Client: The target is the SipL SPOCS domain-containing protein from Clostridium: MSCNCSLEQNYKVIGLCDVKKINDGKKIEPKKSWVQITIPEILTIPECKPTIEEIDKIYISAKVNSVRIIKTPKSPKNDKGEFIPGKEGTILTGRKLLVDGSLCQTIVYTANNRAQTVHAANFEIPFCVHIVIDEDANIELDKYCVDICIEDVFATVVDKKNIFKNVTLFLQAKKEKNPHC

My starting minibinder is: GRKFSRLFLRITLEFMIQEFGLERVIRILSIVRRHGIEEAERIIKNSERESRIVFVIVKNILQ

Predicted starting complex, target first:
Amino acid sequence: MSCNCSLEQNYKVIGLCDVKKINDGKKIEPKKSWVQITIPEILTIPECKPTIEEIDKIYISAKVNSVRIIKTPKSPKNDKGEFIPGKEGTILTGRKLLVDGSLCQTIVYTANNRAQTVHAANFEIPFCVHIVIDEDANIELDKYCVDICIEDVFATVVDKKNIFKNVTLFLQAKKEKNPHC
Amino acid sequence: GRKFSRLFLRITLEFMIQEFGLERVIRILSIVRRHGIEEAERIIKNSERESRIVFVIVKNILQ
Repeated sequence: MSCNCSLEQNYKVIGLCDVKKINDGKKIEPKKSWVQITIPEILTIPECKPTIEEIDKIYISAKVNSVRIIKTPKSPKNDKGEFIPGKEGTILTGRKLLVDGSLCQTIVYTANNRAQTVHAANFEIPFCVHIVIDEDANIELDKYCVDICIEDVFATVVDKKNIFKNVTLFLQAKKEKNPHC
Repeated sequence: GRKFSRLFLRITLEFMIQEFGLERVIRILSIVRRHGIEEAERIIKNSERESRIVFVIVKNILQ
């Protein structure tokens, strides 16, 4: 038997983006107007579908369902009126976006049966995240658009009916200058 | 193997603790740390379902 670890099938992911193209390098401000999150989940294959042996392919997309500006606590300020950063450099401006979204996934998999047939299962998973925005954002007048980059998908079969996945998202908020956003 | 960010690792750990319980997660991680993945797999093979799920997640992250 040859030693060939590449014989283990790896899934292909369709729907990833390159965060480098979104952030234009130095245009992203530290800790403001963006957030990176991961969304872990156990996905259970519906009873009407065959059990799983191996993931072949994942189609994934994300959509924004709503964006609202909310008032939140502020970081303290020093004698010069500057926010004092928190433990990891975090600055809380008193304004955040509350973003509700959905991950839409199609898992294409090889069934755990003698014929090794190929099947697909669809999952829509909601998520909610906060993005810190400018201190002077007007809750009633300002509008923000949120762009979502799916950076990575980690997925593994944990038993014949269940898949663990963890999806890494980068979300960027942009103040709407024009209703077209 | 793949290298994962601190964010990914922290959130995955928190998820497992929430879903499967602190004691179970710590026990599985301890077995993996002490024995390595191959021996841990043999030790955990006949364990309860949730322990096996935690092990599979850990195994595939560490590989």

Where does it sit?

Consultant: Its first and fourth helices lie across the target's strands, around residues 36–42 and 152–168. All structures and binding effects here are computed, not measured in a laboratory. Each design is compared with the template, the best sequence so far.

Client: What is the expected outcome of I53M/V56M?

Consultant: Binding is likely improved, so this becomes the template. Both helix 4 positions keep their contact with target V158, while the longer M53 also reaches target I42, D159 and N162. Binder I57 now meets V158 too. Fuller hydrophobic coverage may explain the gain, though neither substitution can take sole credit.

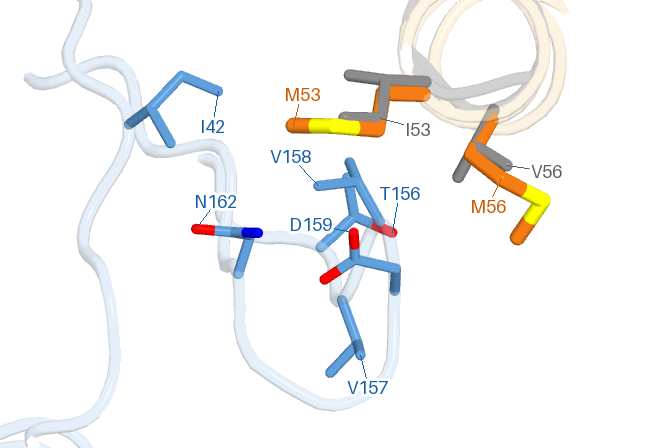
I53M/V56M near target I42, V158, D159 and N162, with old side chains gray, new ones orange and target residues blue. Dashes in these pictures mark polar contacts in a single prediction; the text follows the consensus of the predictions, so the two can differ.

Client: Is the interaction likely to be reinforced by I31E/N60D?

Consultant: No, it is likely badly undermined, and the binder shifts pose. Position 31, in helix 2, has no lasting target contact either way. In helix 4, N60 touches and hydrogen-bonds to target T156, whereas D60 does neither. Replacing a hydrogen-bond donor with a negative charge could be responsible, but E31 might also disturb the fold.

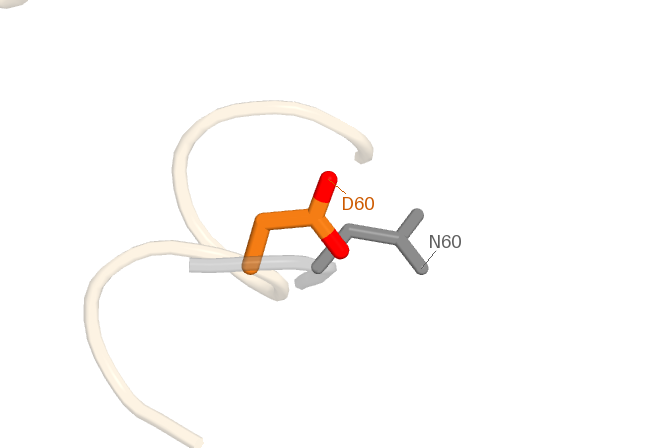
N60D, with the old binder laid onto the new pose and no target residue close enough to draw.

Client: Would swapping in F20V be an upgrade?

Consultant: No, a large predicted downgrade. F20, in helix 1, rests against target I42, and valine loses that contact. The smaller side chain probably leaves a hydrophobic gap.

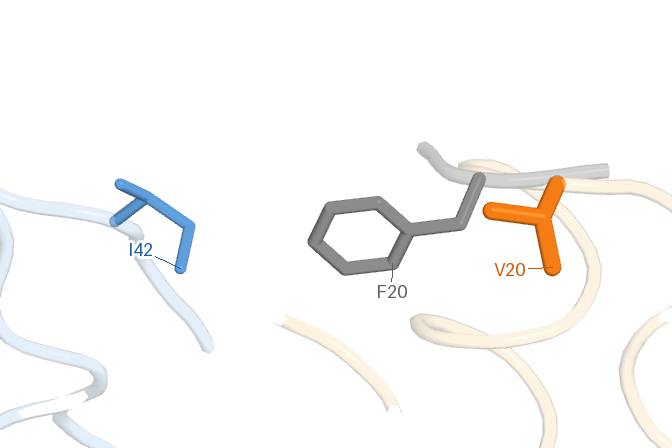
F20V beside target I42.

Client: How does E19R compare in affinity?

Consultant: It is predicted to outperform the template and is carried forward. Neither side chain at this helix 1 position holds a target contact, although binder R2 gains one with target E8. Added positive charge may suit the site's acidic residues, but the contacts give no clear explanation.

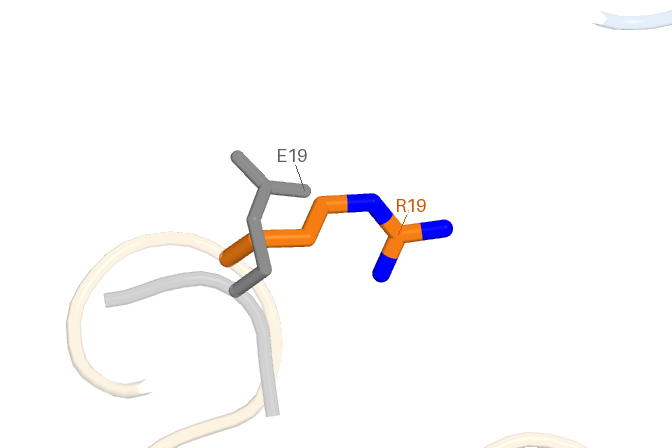
E19R, with no target residue close enough to draw.

Client: I need a binder at least as good as the template. Does T12E clear that bar?

Consultant: No, it is predicted to fall far short, with no reliable bound arrangement. In helix 1, T12 sits against target F164 and hydrogen-bonds to N166. A longer, charged glutamate probably fits that partly hydrophobic spot poorly.

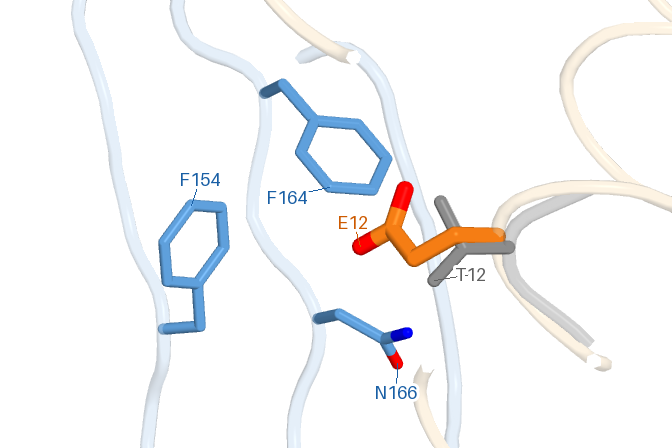
T12E laid onto the earlier pose, near target F154, F164 and N166.

Client: What should I expect from F8Y/F15M/R49F?

Consultant: Binding is likely severely impaired, and the binder's placement becomes uncertain. In the template, F8 contacts target F154 and N166, F15 covers target P40, E41, I42 and F164, and R49 forms a salt bridge with target D159. With all three altered, the cause cannot be singled out.

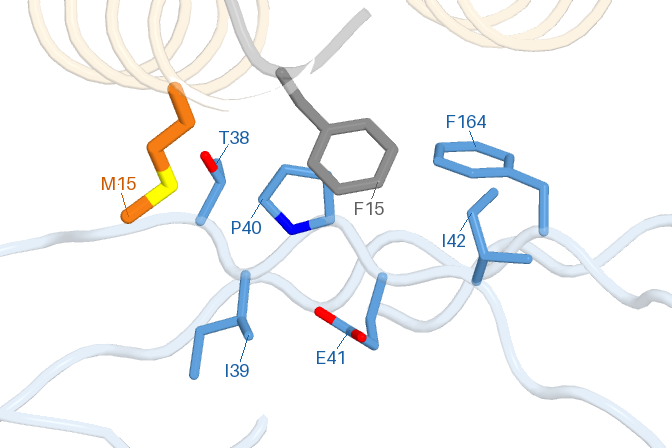
F15M near target P40, E41, I42 and F164.

Client: Is G1N/R2S likely to strengthen the interaction?

Consultant: No, it likely weakens it greatly. In the binder's opening loop, G1 grazes target E8, while R2 touches E8 and forms a salt bridge with target D152. Neither replacement keeps a contact. Losing the charge pair is a plausible cause, though the substitutions come together.

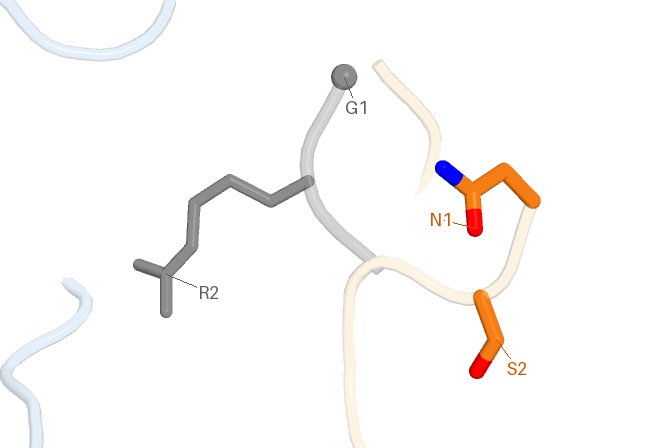
G1N/R2S, with the old binder laid onto the new pose and no target residue close enough to draw.

Client: Suppose someone swaps in R6L. Is that an upgrade?

Consultant: No, more of a wash in the predictions, so the template stays. R6, in helix 1, only brushes target E88, and leucine makes no lasting contact. Binder R2 also lets go of target E8. These contacts seem to contribute little.

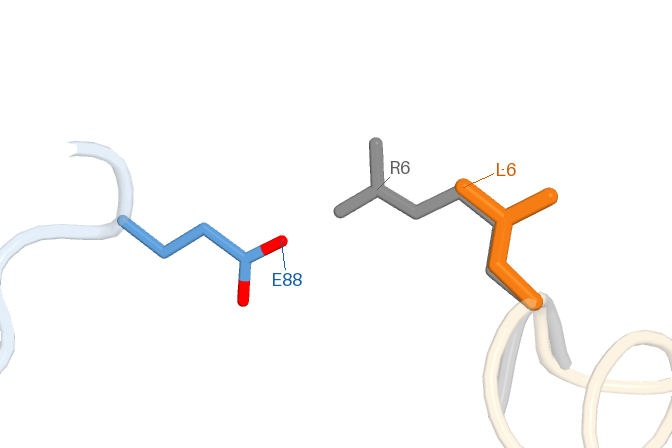
R6L near target E88.

Client: How does the affinity of I57T compare?

Consultant: It is expected to fall far below the template's, with no dependable pose. I57, in helix 4, nestles against target V158 and F164. Threonine is smaller and polar, probably a poor match for that greasy patch.

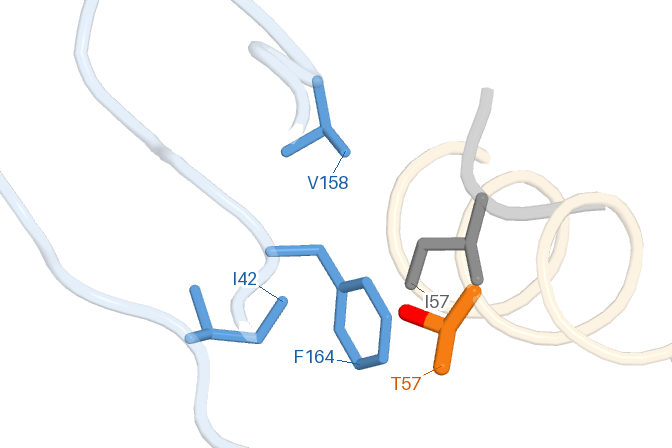
I57T near target I42, V158 and F164.

Client: Does I11S at least match the template?

Consultant: Yes, it is predicted to surpass it, and becomes the new template. In helix 1, I11 leans on target P40, whereas serine hydrogen-bonds to target T38 and N166. Binder R2 loses its contact with target E8. A small hydroxyl seems to suit these polar neighbors better than hydrophobic bulk.

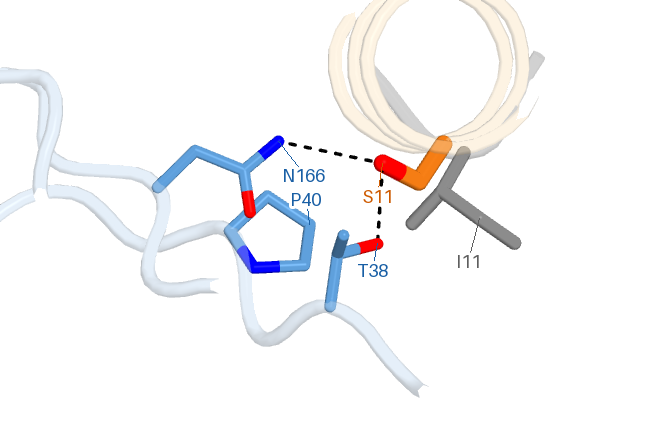
I11S near target T38, P40 and N166.

Client: What outcome is expected for F8Q?

Consultant: Binding is likely impaired. Glutamine at this helix 1 position still touches target N166 and hydrogen-bonds to its backbone and to T168, but gives up target F154. Binder S11, F20 and N60 gain contacts, while L7 loses target I37. The new bonds apparently do not repay the lost hydrophobic packing.

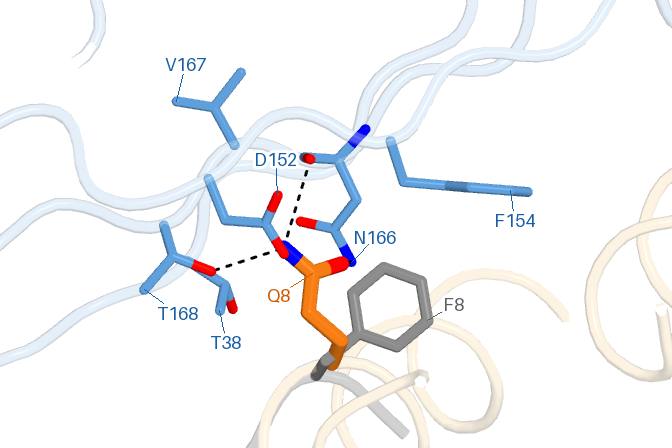
F8Q near target F154, N166 and T168.

Client: Is L7I/T12R likely to reinforce binding?

Consultant: No, it likely undermines it severely, leaving no trustworthy pose. The template's L7, in helix 1, lies along target Q36, I37 and T38, and its T12 engages target F164 and N166. Arginine, like glutamate, may be too long and charged for position 12, though this design does not separate it from L7I.

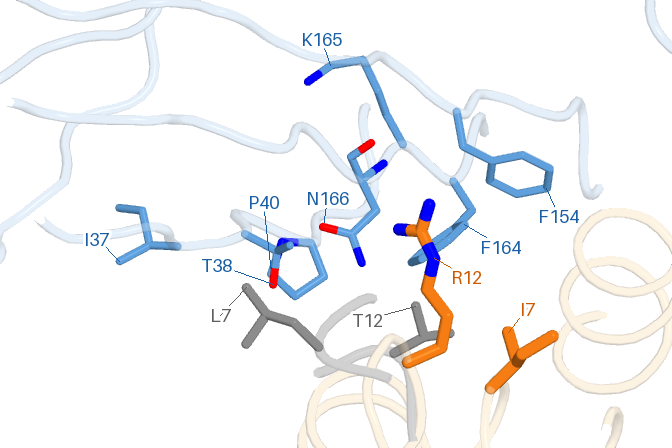
L7I/T12R laid onto the earlier pose, near target I37, T38, F164 and N166.

Client: Would L7I/F8M/R49N be an upgrade?

Consultant: Yes, a predicted upgrade, and all three substitutions enter the template. I7 keeps target Q36 and T38 but drops I37. The flexible M8 retains target F154 and N166 and adds D152, V153 and V167. In helix 4, N49 hydrogen-bonds to target D159, which R49 only skims in the outgoing template. The credit cannot be divided, but tolerance of L7I here points to T12R as the previous design's problem.

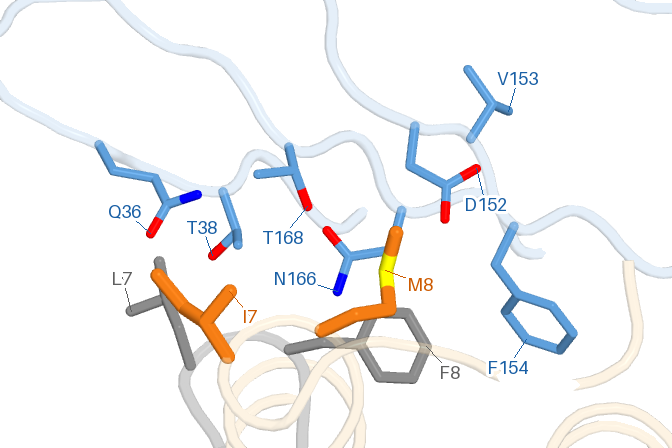
L7I/F8M near target Q36, T38, D152, V153, F154 and N166.

Client: How does F15M alone compare?

Consultant: Its predicted affinity falls far short, and no convincing pose emerges. The F15 ring, in helix 1, spans target P40, E41, I42 and F164, and slender methionine probably cannot fill that space. This may also account for the F8Y/F15M/R49F result.

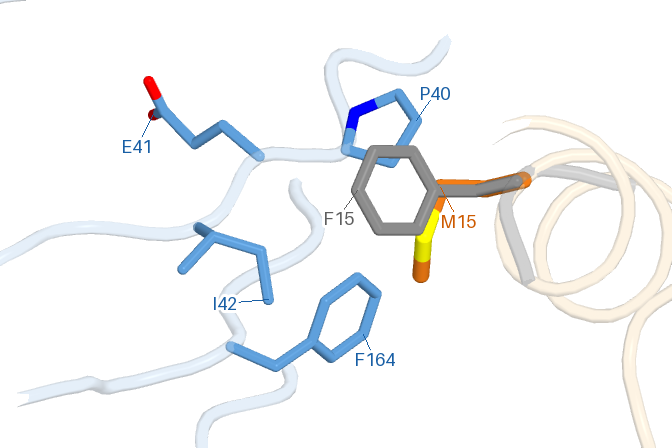
F15M laid onto the earlier pose, near target P40, E41, I42 and F164.

Client: Does M8F/N49K meet the template's standard?

Consultant: No, it is predicted to fall short. K49 forms a salt bridge with target D159 in place of the hydrogen bond, but F8 keeps only target F154 and N166. Binder R2 gains a hydrogen bond to the backbone of target V153, while S11 and N60 lose packing against target T38 and F154, respectively. Methionine's wider reach may matter, although neither substitution is isolated.

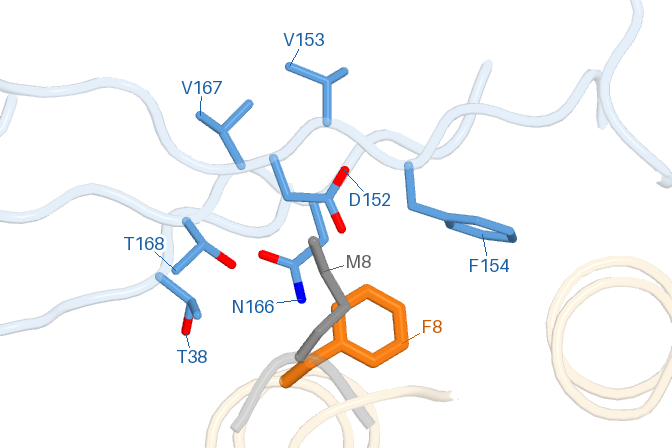
M8F near target D152, V153, F154, N166 and V167.

Client: What is the expected outcome of F15L?

Consultant: Binding is likely greatly impaired, with no well-defined pose. Leucine, like methionine, is hydrophobic but lacks the broad, flat ring that covers target P40, E41, I42 and F164. Size and shape appear to matter here as well as greasiness.

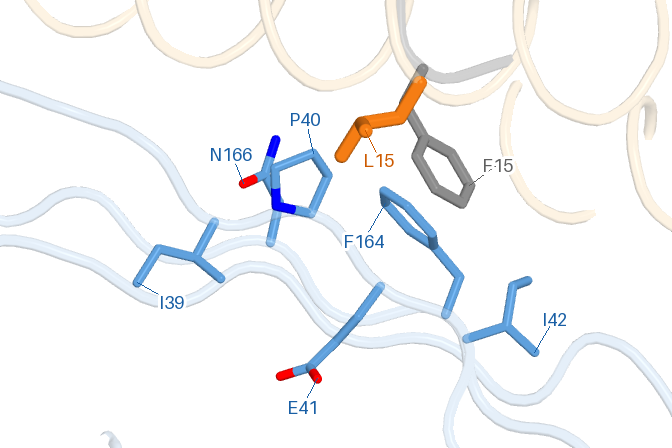
F15L laid onto the earlier pose, near target P40, E41, I42 and F164.

Client: Which design is best overall?

Consultant: The one carrying L7I/F8M/I11S/E19R/R49N/I53M/V56M, which has a confidently modelled interface and is predicted to bind far better than the start: GRKFSRIMLRSTLEFMIQRFGLERVIRILSIVRRHGIEEAERIIKNSENESRMVFMIVKNILQ

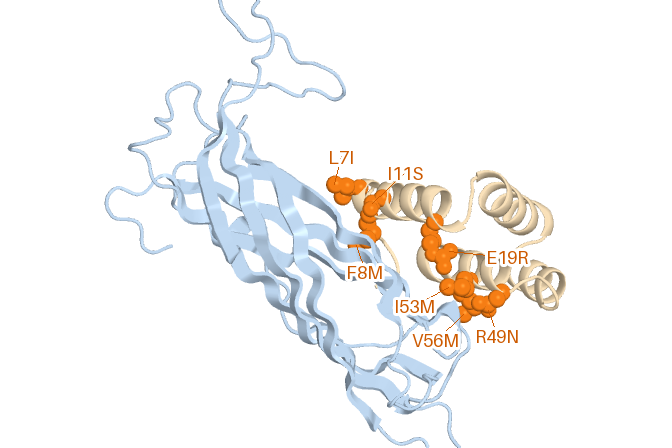
The final complex, with the target pale blue, the binder pale orange and side chains that differ from the start as orange spheres.

Client: So what does this target want from a binder?

Consultant: The predictions favor hydrophobic coverage with a few small polar partners. On helix 1, they favor phenylalanine at 15 over target P40, I42 and F164, phenylalanine over valine at 20, and a hydrophobic residue at 8 against target F154, with methionine in the best combination. Serine at 11 and threonine at 12 supply hydrogen bonds to target N166, with serine also reaching T38.

On helix 4, they favor isoleucine at 57 against target V158 and F164, with methionines at 53 and 56 around V158. The best design also pairs its N49 with target D159 and its N60 with target T156. Arginine at 19 is favored for unclear reasons.

The predictions argue against long charged side chains at 12, methionine or leucine at 15, glutamine at 8 and threonine at 57. The pairs G1N/R2S and I31E/N60D are also best avoided. Extra hydrogen bonds look useful only where the main hydrophobic contacts survive.